Client: The site on our target, cyanobacterial photosystem II extrinsic protein V, mixes hydrocarbon side chains with amides and positive charges. How does a 63-residue minibinder cover the greasy parts while satisfying the polar groups?

The target sequence is LTEELRTFPINAQGDTAVLSLKEIKKGQQVFNAACAQCHALGVTRTNPDVNLSPEALALATPPRDNIAALVDYIKNPTTYDGFVEISELHPSLKSSDIFPKMRNISEDDLYNVAGYILLQPKVRGEQWG

The starting binder is MLDEFTDEEIHYIINAIVQDDDVFIEFLKEEFGIEPKDEVDLLFLQEDVVHELFEILERRRRQ

Backbone model:
Amino acid sequence: LTEELRTFPINAQGDTAVLSLKEIKKGQQVFNAACAQCHALGVTRTNPDVNLSPEALALATPPRDNIAALVDYIKNPTTYDGFVEISELHPSLKSSDIFPKMRNISEDDLYNVAGYILLQPKVRGEQWG
Amino acid sequence: MLDEFTDEEIHYIINAIVQDDDVFIEFLKEEFGIEPKDEVDLLFLQEDVVHELFEILERRRRQ
């Protein structure tokens, strides 16, 4: 994994950050523990029309193709058009009483899992999403 | 191979290997006869195994 592959947009303004291999590994652990049951290989088992591909993330409202936007989504999940909060239906920090795998997820964990999600299409191409 | 595990065994395996690299390294040796080359190889091997185990569960659910 090169530094270029581990470089991601952190916001919609074009700023970037590099995640270390340790941060990517922690992101993988969070993803596999809390996300992969529905999102393994970047799909969405409960709604296959909306997946974790770069294209699907970019077309969300707001676009979710950067670290801050992915972190915001996990804190405050919404419908794809952005109008309705869905924390009762999607795992989030707000709904950890319903989704116990979200308990003890830190801000660093959110940053790391967002980077892990953005890494996958760079490495797996169309096999992700 | 991985398809020979029951659903209950798959859930147990996922929980065990995600939490402990030494457990996963032992699993790789016992089930596949392989050892990871380095930390990057271990990362991609775990991803491949965990996501395949979830894919097996999904295929069984759809039957």

Consultant: The binder lays its third helix across the site, with help from Val18 on its first helix and Asp21 on its second. All structures and binding effects here are computed, and none is an experimental measurement.

Client: What does Gln19→Glu do in the binder?

Consultant: It is predicted to be harmless, with no real gain. Neither side chain makes a steady target contact from this loop, so the new charge has no partner. The starting design remains the parent sequence.

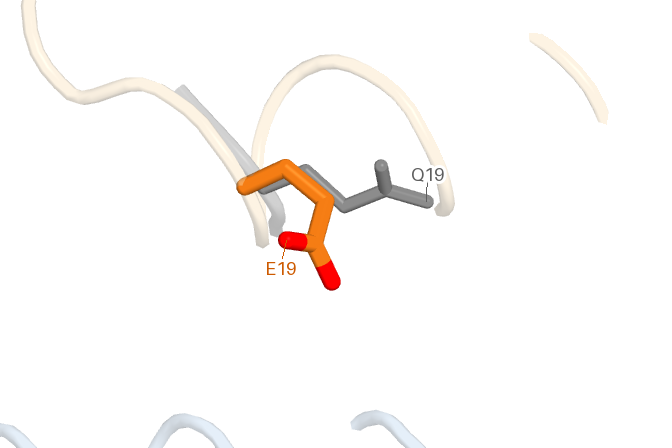
Gln19→Glu, with the old side chain gray and the new one orange; target residues, blue in the close-ups, are too distant to appear here. These views use one predicted model apiece and draw its polar contacts as dashes; a bond that most other predictions lack is treated as absent in the text.

Client: And Leu43→Phe, on the third helix?

Consultant: The modelled interaction gets stronger. Leucine lies against the target's Ile24, Lys25 and Gln28. Phenylalanine keeps Ile24 and Gln28, including a backbone hydrogen bond to the latter, and reaches Leu1, Tyr116 and Leu119. The ring probably fills this largely hydrophobic patch better, outweighing the loss of the salt bridge from binder Asp48 to target Arg124. Phe43 joins the parent sequence.

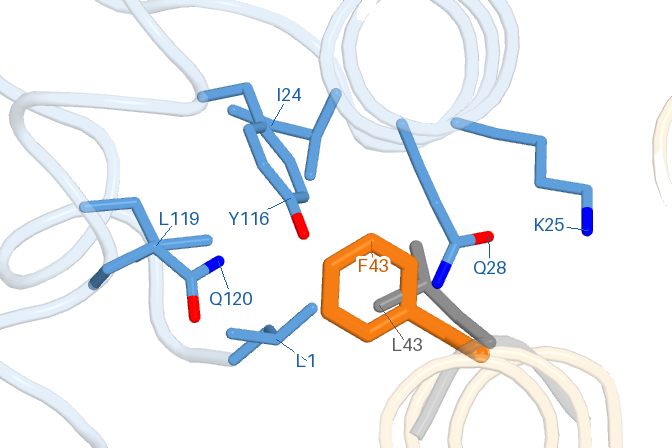
Leu43→Phe among target Leu1, Ile24, Gln28, Tyr116 and Leu119.

Client: What about Val40→Trp, a turn away?

Consultant: Predicted affinity falls. Valine has no steady contact in the parent sequence, whereas tryptophan reaches target Leu1, Leu21 and Ile24. However, binder Phe44 loses Leu1, and Val18 loses target Gln29. The indole may disturb its neighbours' packing, so Val40 stays.

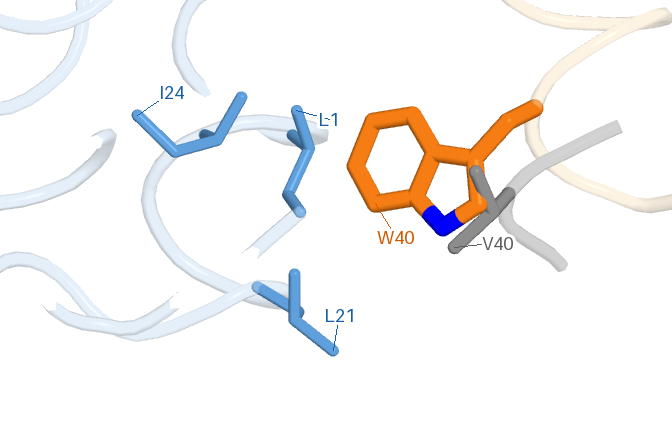
Val40→Trp beside target Leu1, Leu21 and Ile24.

Client: How does His51→Gln fare?

Consultant: It comes out about level in the prediction. Histidine rests against target Ala40 and Leu41 and hydrogen-bonds to Asn32 and the Leu41 backbone. Glutamine still touches Leu41 but bonds to Arg124 instead. One polar arrangement seems to substitute for another, and His51 is retained.

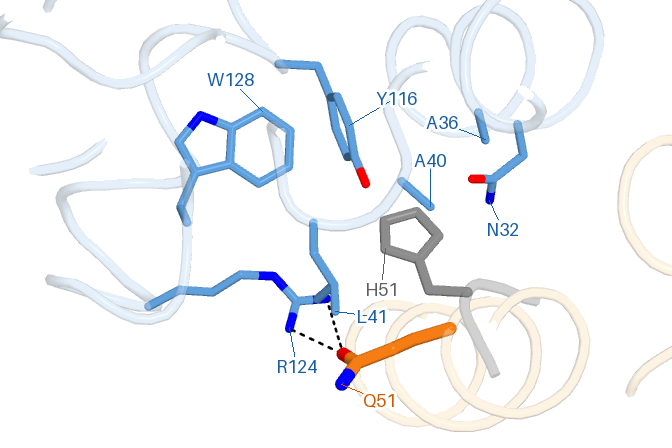
His51→Gln near target Asn32, Ala40, Leu41 and Arg124.

Client: What happens with Phe43→Trp?

Consultant: It is predicted to be very harmful. The model cannot place this binder reliably, so there are no new contacts to interpret. The fused rings may be too bulky for the space phenylalanine occupies between target Ile24, Tyr116 and Leu119.

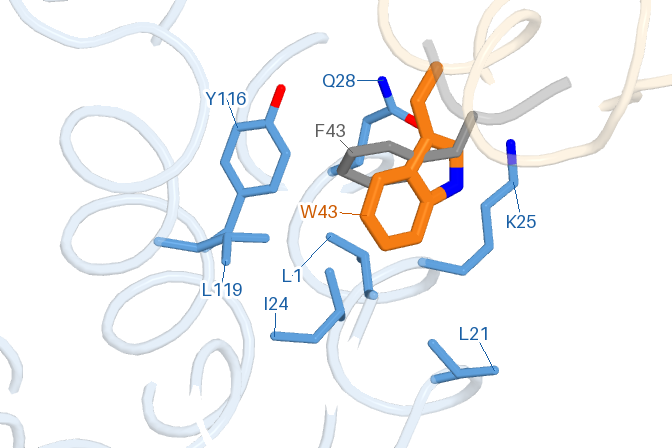
Phe43→Trp with target Leu1, Ile24, Gln28, Tyr116 and Leu119.

Client: And Phe43→Val?

Consultant: This design comes out far behind in the prediction, again without a trustworthy binding arrangement. Valine is hydrophobic but short and branched near the backbone, so it probably cannot span the patch as leucine or phenylalanine does. Phe43 stays.

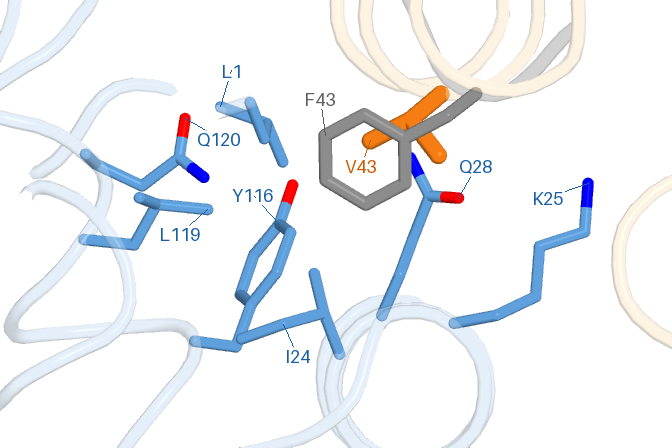
Phe43→Val facing target Ile24, Gln28, Tyr116 and Leu119.

Client: On the first helix, what does Val18→His do?

Consultant: The modelled interaction gets weaker. Valine sits against target Gln29, Asn32 and Ala33. Histidine keeps Ala33 and makes a backbone hydrogen bond with Gln29 but leaves Asn32, which also loses its bond to binder Gln46. A polar ring may fit here less well than a compact hydrocarbon, and the mutation is dropped.

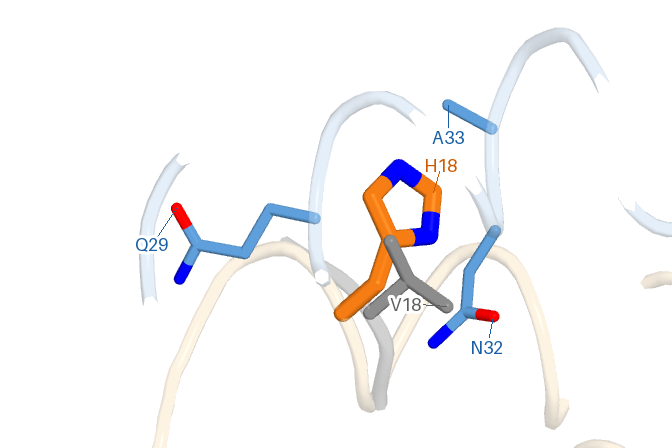
Val18→His beside target Gln29, Asn32 and Ala33.

Client: What about Glu55→Trp, farther along the third helix?

Consultant: Predicted affinity hardly moves. Glutamate touches target Leu41 and forms a salt bridge with Arg45. Tryptophan gives up that bridge, covers target Ala40, Leu41 and Val43, and hydrogen-bonds to the Ala40 backbone. Meanwhile, binder Glu58 pairs with Arg45, which may help balance the exchange. The parent sequence keeps Glu55.

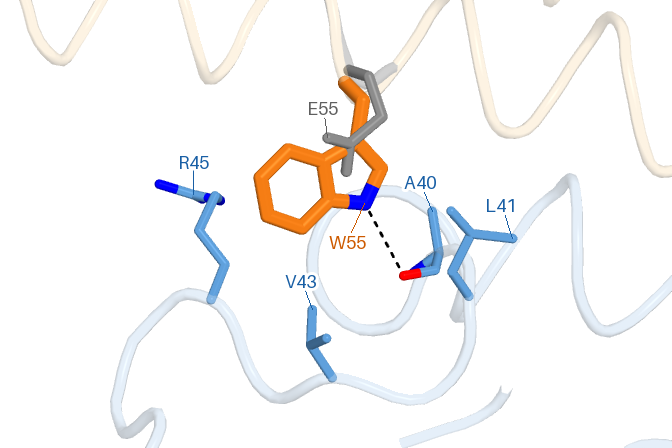
Glu55→Trp at the target loop bearing Ala40, Leu41, Val43 and Arg45.

Client: And Val18→Ala?

Consultant: That is predicted to be harmless, though no improvement. Alanine keeps target Asn32 and Ala33 and loses Gln29, which binder Asp21 now hydrogen-bonds to. Binder Glu55 and Glu58 also let go of target Arg45. A methyl group seems sufficient at position 18, but Val18 stays.

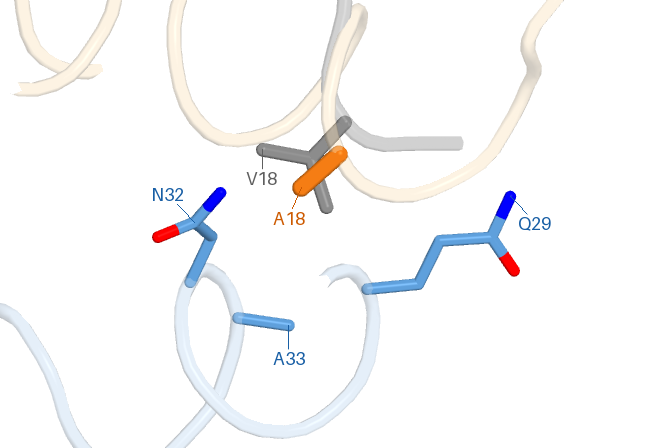
Val18→Ala near target Gln29, Asn32 and Ala33.

Client: How does Phe43→Asn do?

Consultant: Predicted affinity falls sharply, and no dependable pose emerges. Asparagine is close to leucine in size, but burying its amide against target Ile24 and Leu119 would cost hydrogen bonds to water with little in return. Taken together, the variants suggest that both shape and hydrophobicity matter, and Phe43 remains.

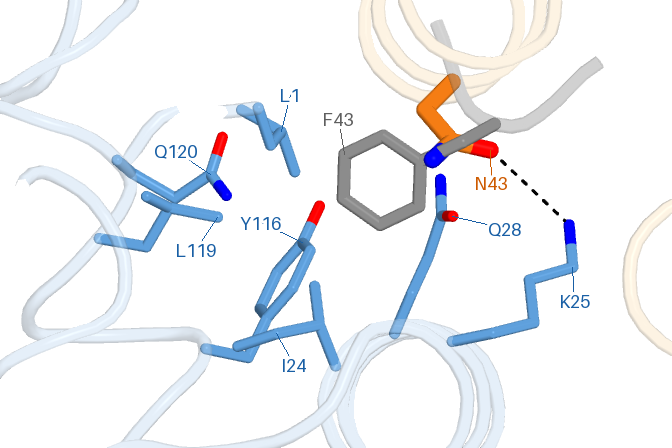
Phe43→Asn among target Ile24, Gln28, Tyr116 and Leu119.

Client: What about Val40→Tyr?

Consultant: It comes out behind in the prediction and is set aside. Unlike valine, tyrosine touches target Leu1, but binder Phe44 loses that contact, just as with tryptophan. The salt bridge to target Arg124 also passes from binder Glu47 to Asp48. Both aromatics at position 40 may compete with Phe44 for the same surface.

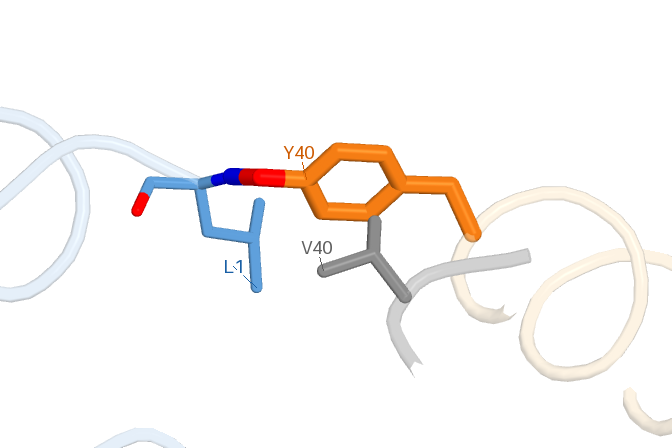
Val40→Tyr next to target Leu1.

Client: What does Glu47→Asp do, in the middle of the third helix?

Consultant: Predicted affinity rises. Glutamate hydrogen-bonds to target Gln28 and Tyr116 and forms a salt bridge with Arg124. Aspartate keeps those hydrogen bonds, adds one to Asn32 and sits against Gln28, while binder Asp48 takes over Arg124. The shorter side chain seems to fit this polar cluster better, with a neighbour available to pair with the arginine. Asp47 is carried forward alongside Phe43.

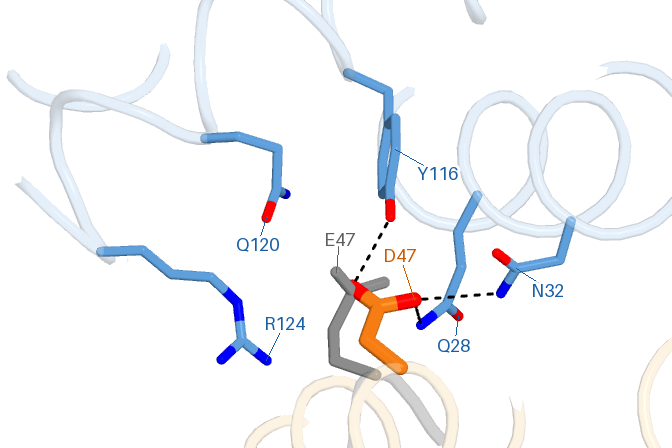
Glu47→Asp with target Gln28, Asn32, Tyr116 and Arg124.

Client: And Asn15→Asp, on the first helix?

Consultant: The modelled interaction is essentially unchanged. Asparagine has no steady partner, while aspartate forms a salt bridge with target Lys101. An ion pair at the edge of an interface competes with water, which may explain why it adds so little. Asn15 stays.

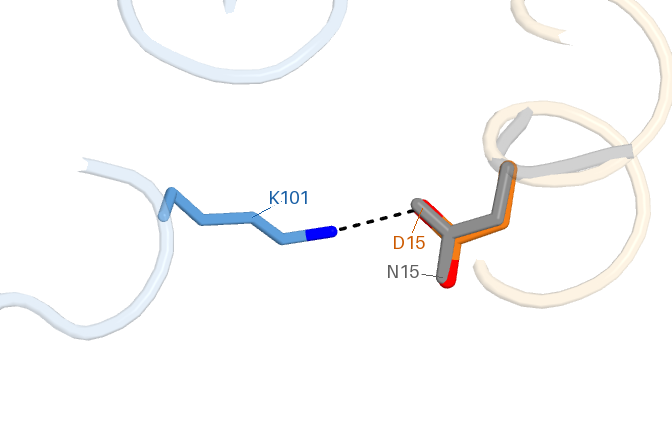
Asn15→Asp near target Lys101.

Client: How does Gln46→Glu fare?

Consultant: It is predicted to be severely harmful, leaving the binder's placement uncertain. Glutamine lies against target Gln28 and hydrogen-bonds to Asn32. Glutamate cannot donate a hydrogen bond from its side chain, and it adds negative charge beside binder Asp47 and Asp48. Either could matter, but no reliable structure is available to tell. The mutation is not kept.

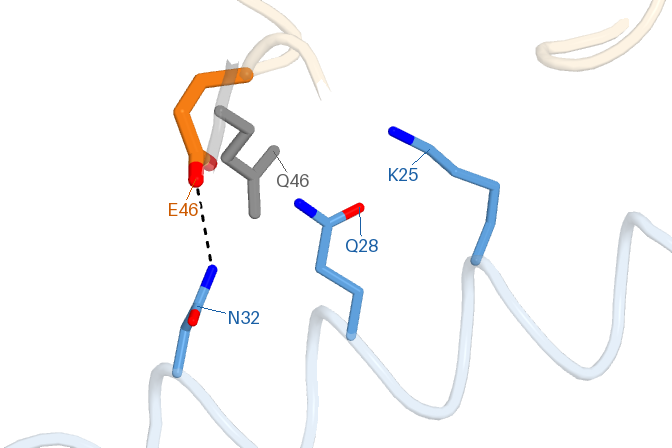
Gln46→Glu beside target Lys25, Gln28 and Asn32.

Client: And Gln46→Arg?

Consultant: This design comes out ahead in the prediction. Arginine keeps target Gln28, loses the bond to Asn32 and brings its positive charge close to Lys25, so its own contacts do not explain the gain. Elsewhere, binder Val18 gains contact with target Ala33, Gln19 with Gln29, and His51 with the Leu41 backbone. Arginine might offset the binder's nearby acids, which would also fit the glutamate result, but that is an inference. Arg46 enters the parent sequence.

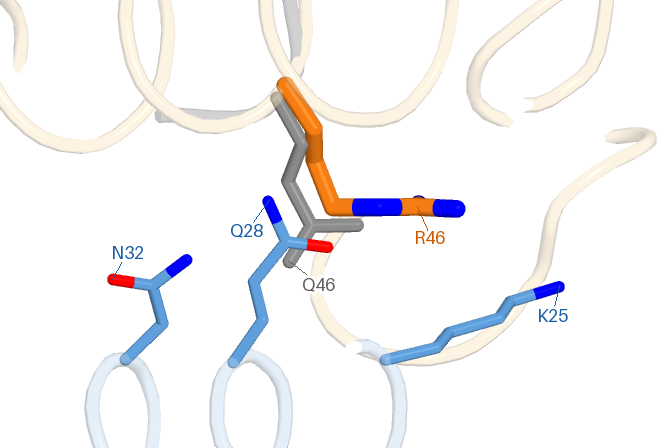
Gln46→Arg with target Lys25, Gln28 and Asn32.

Client: What about Val18→Ile?

Consultant: Predicted affinity stays about the same. Isoleucine keeps target Asn32 and Ala33 but loses Gln29. Binder Gln19 also leaves Gln29, and His51 loses a hydrogen bond to target Tyr116. The extra carbon offers no apparent advantage, so Val18 remains.

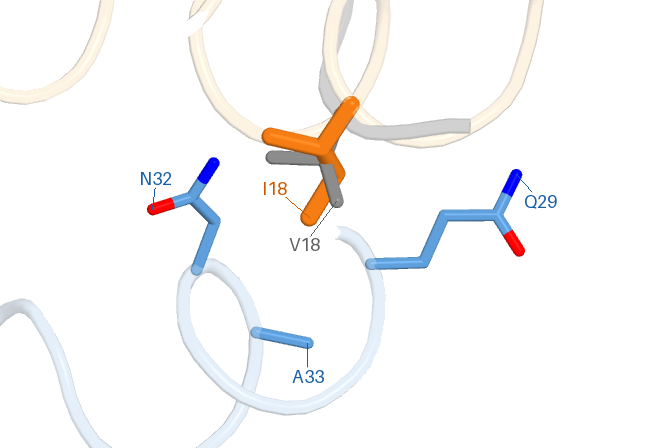
Val18→Ile against target Gln29, Asn32 and Ala33.

Client: Which design is best overall?

Consultant: The one with Leu43→Phe/Glu47→Asp/Gln46→Arg. It comes out far ahead of the start in the prediction, and its interface is modelled with confidence.

Its sequence is MLDEFTDEEIHYIINAIVQDDDVFIEFLKEEFGIEPKDEVDLFFLRDDVVHELFEILERRRRQ

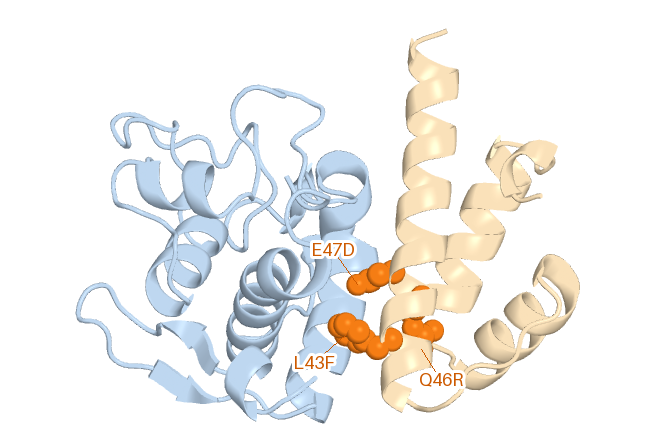
The final complex, with the target pale blue, the binder pale orange and the side chains that differ from the start as orange spheres.

Client: So what does this target want from a binder?

Consultant: The predictions favor a helix anchored by phenylalanine at position 43, against target Leu1, Ile24, Tyr116 and Leu119. Next to that anchor, they favor a short acid at 47 for target Gln28, Asn32 and Tyr116, with binder Asp48 pairing with Arg124. Arginine is preferred at 46, for uncertain reasons.

Binder positions 51 and 55 are more accommodating: histidine or glutamine serves at the first, glutamate or tryptophan at the second. Position 18 suits alanine, valine or isoleucine. Binder Asp21, Phe44, Val50, Phe54 and Glu58 also touch the target, but their preferences are untested.

The predictions argue against tryptophan, valine or asparagine at 43, glutamate at 46, large aromatics at 40 and histidine at 18. They give no advantage to an added acid at 15 or 19. On this surface, they favor side chains that fit the site and leave room for their neighbours, since a new contact alone often brings no gain.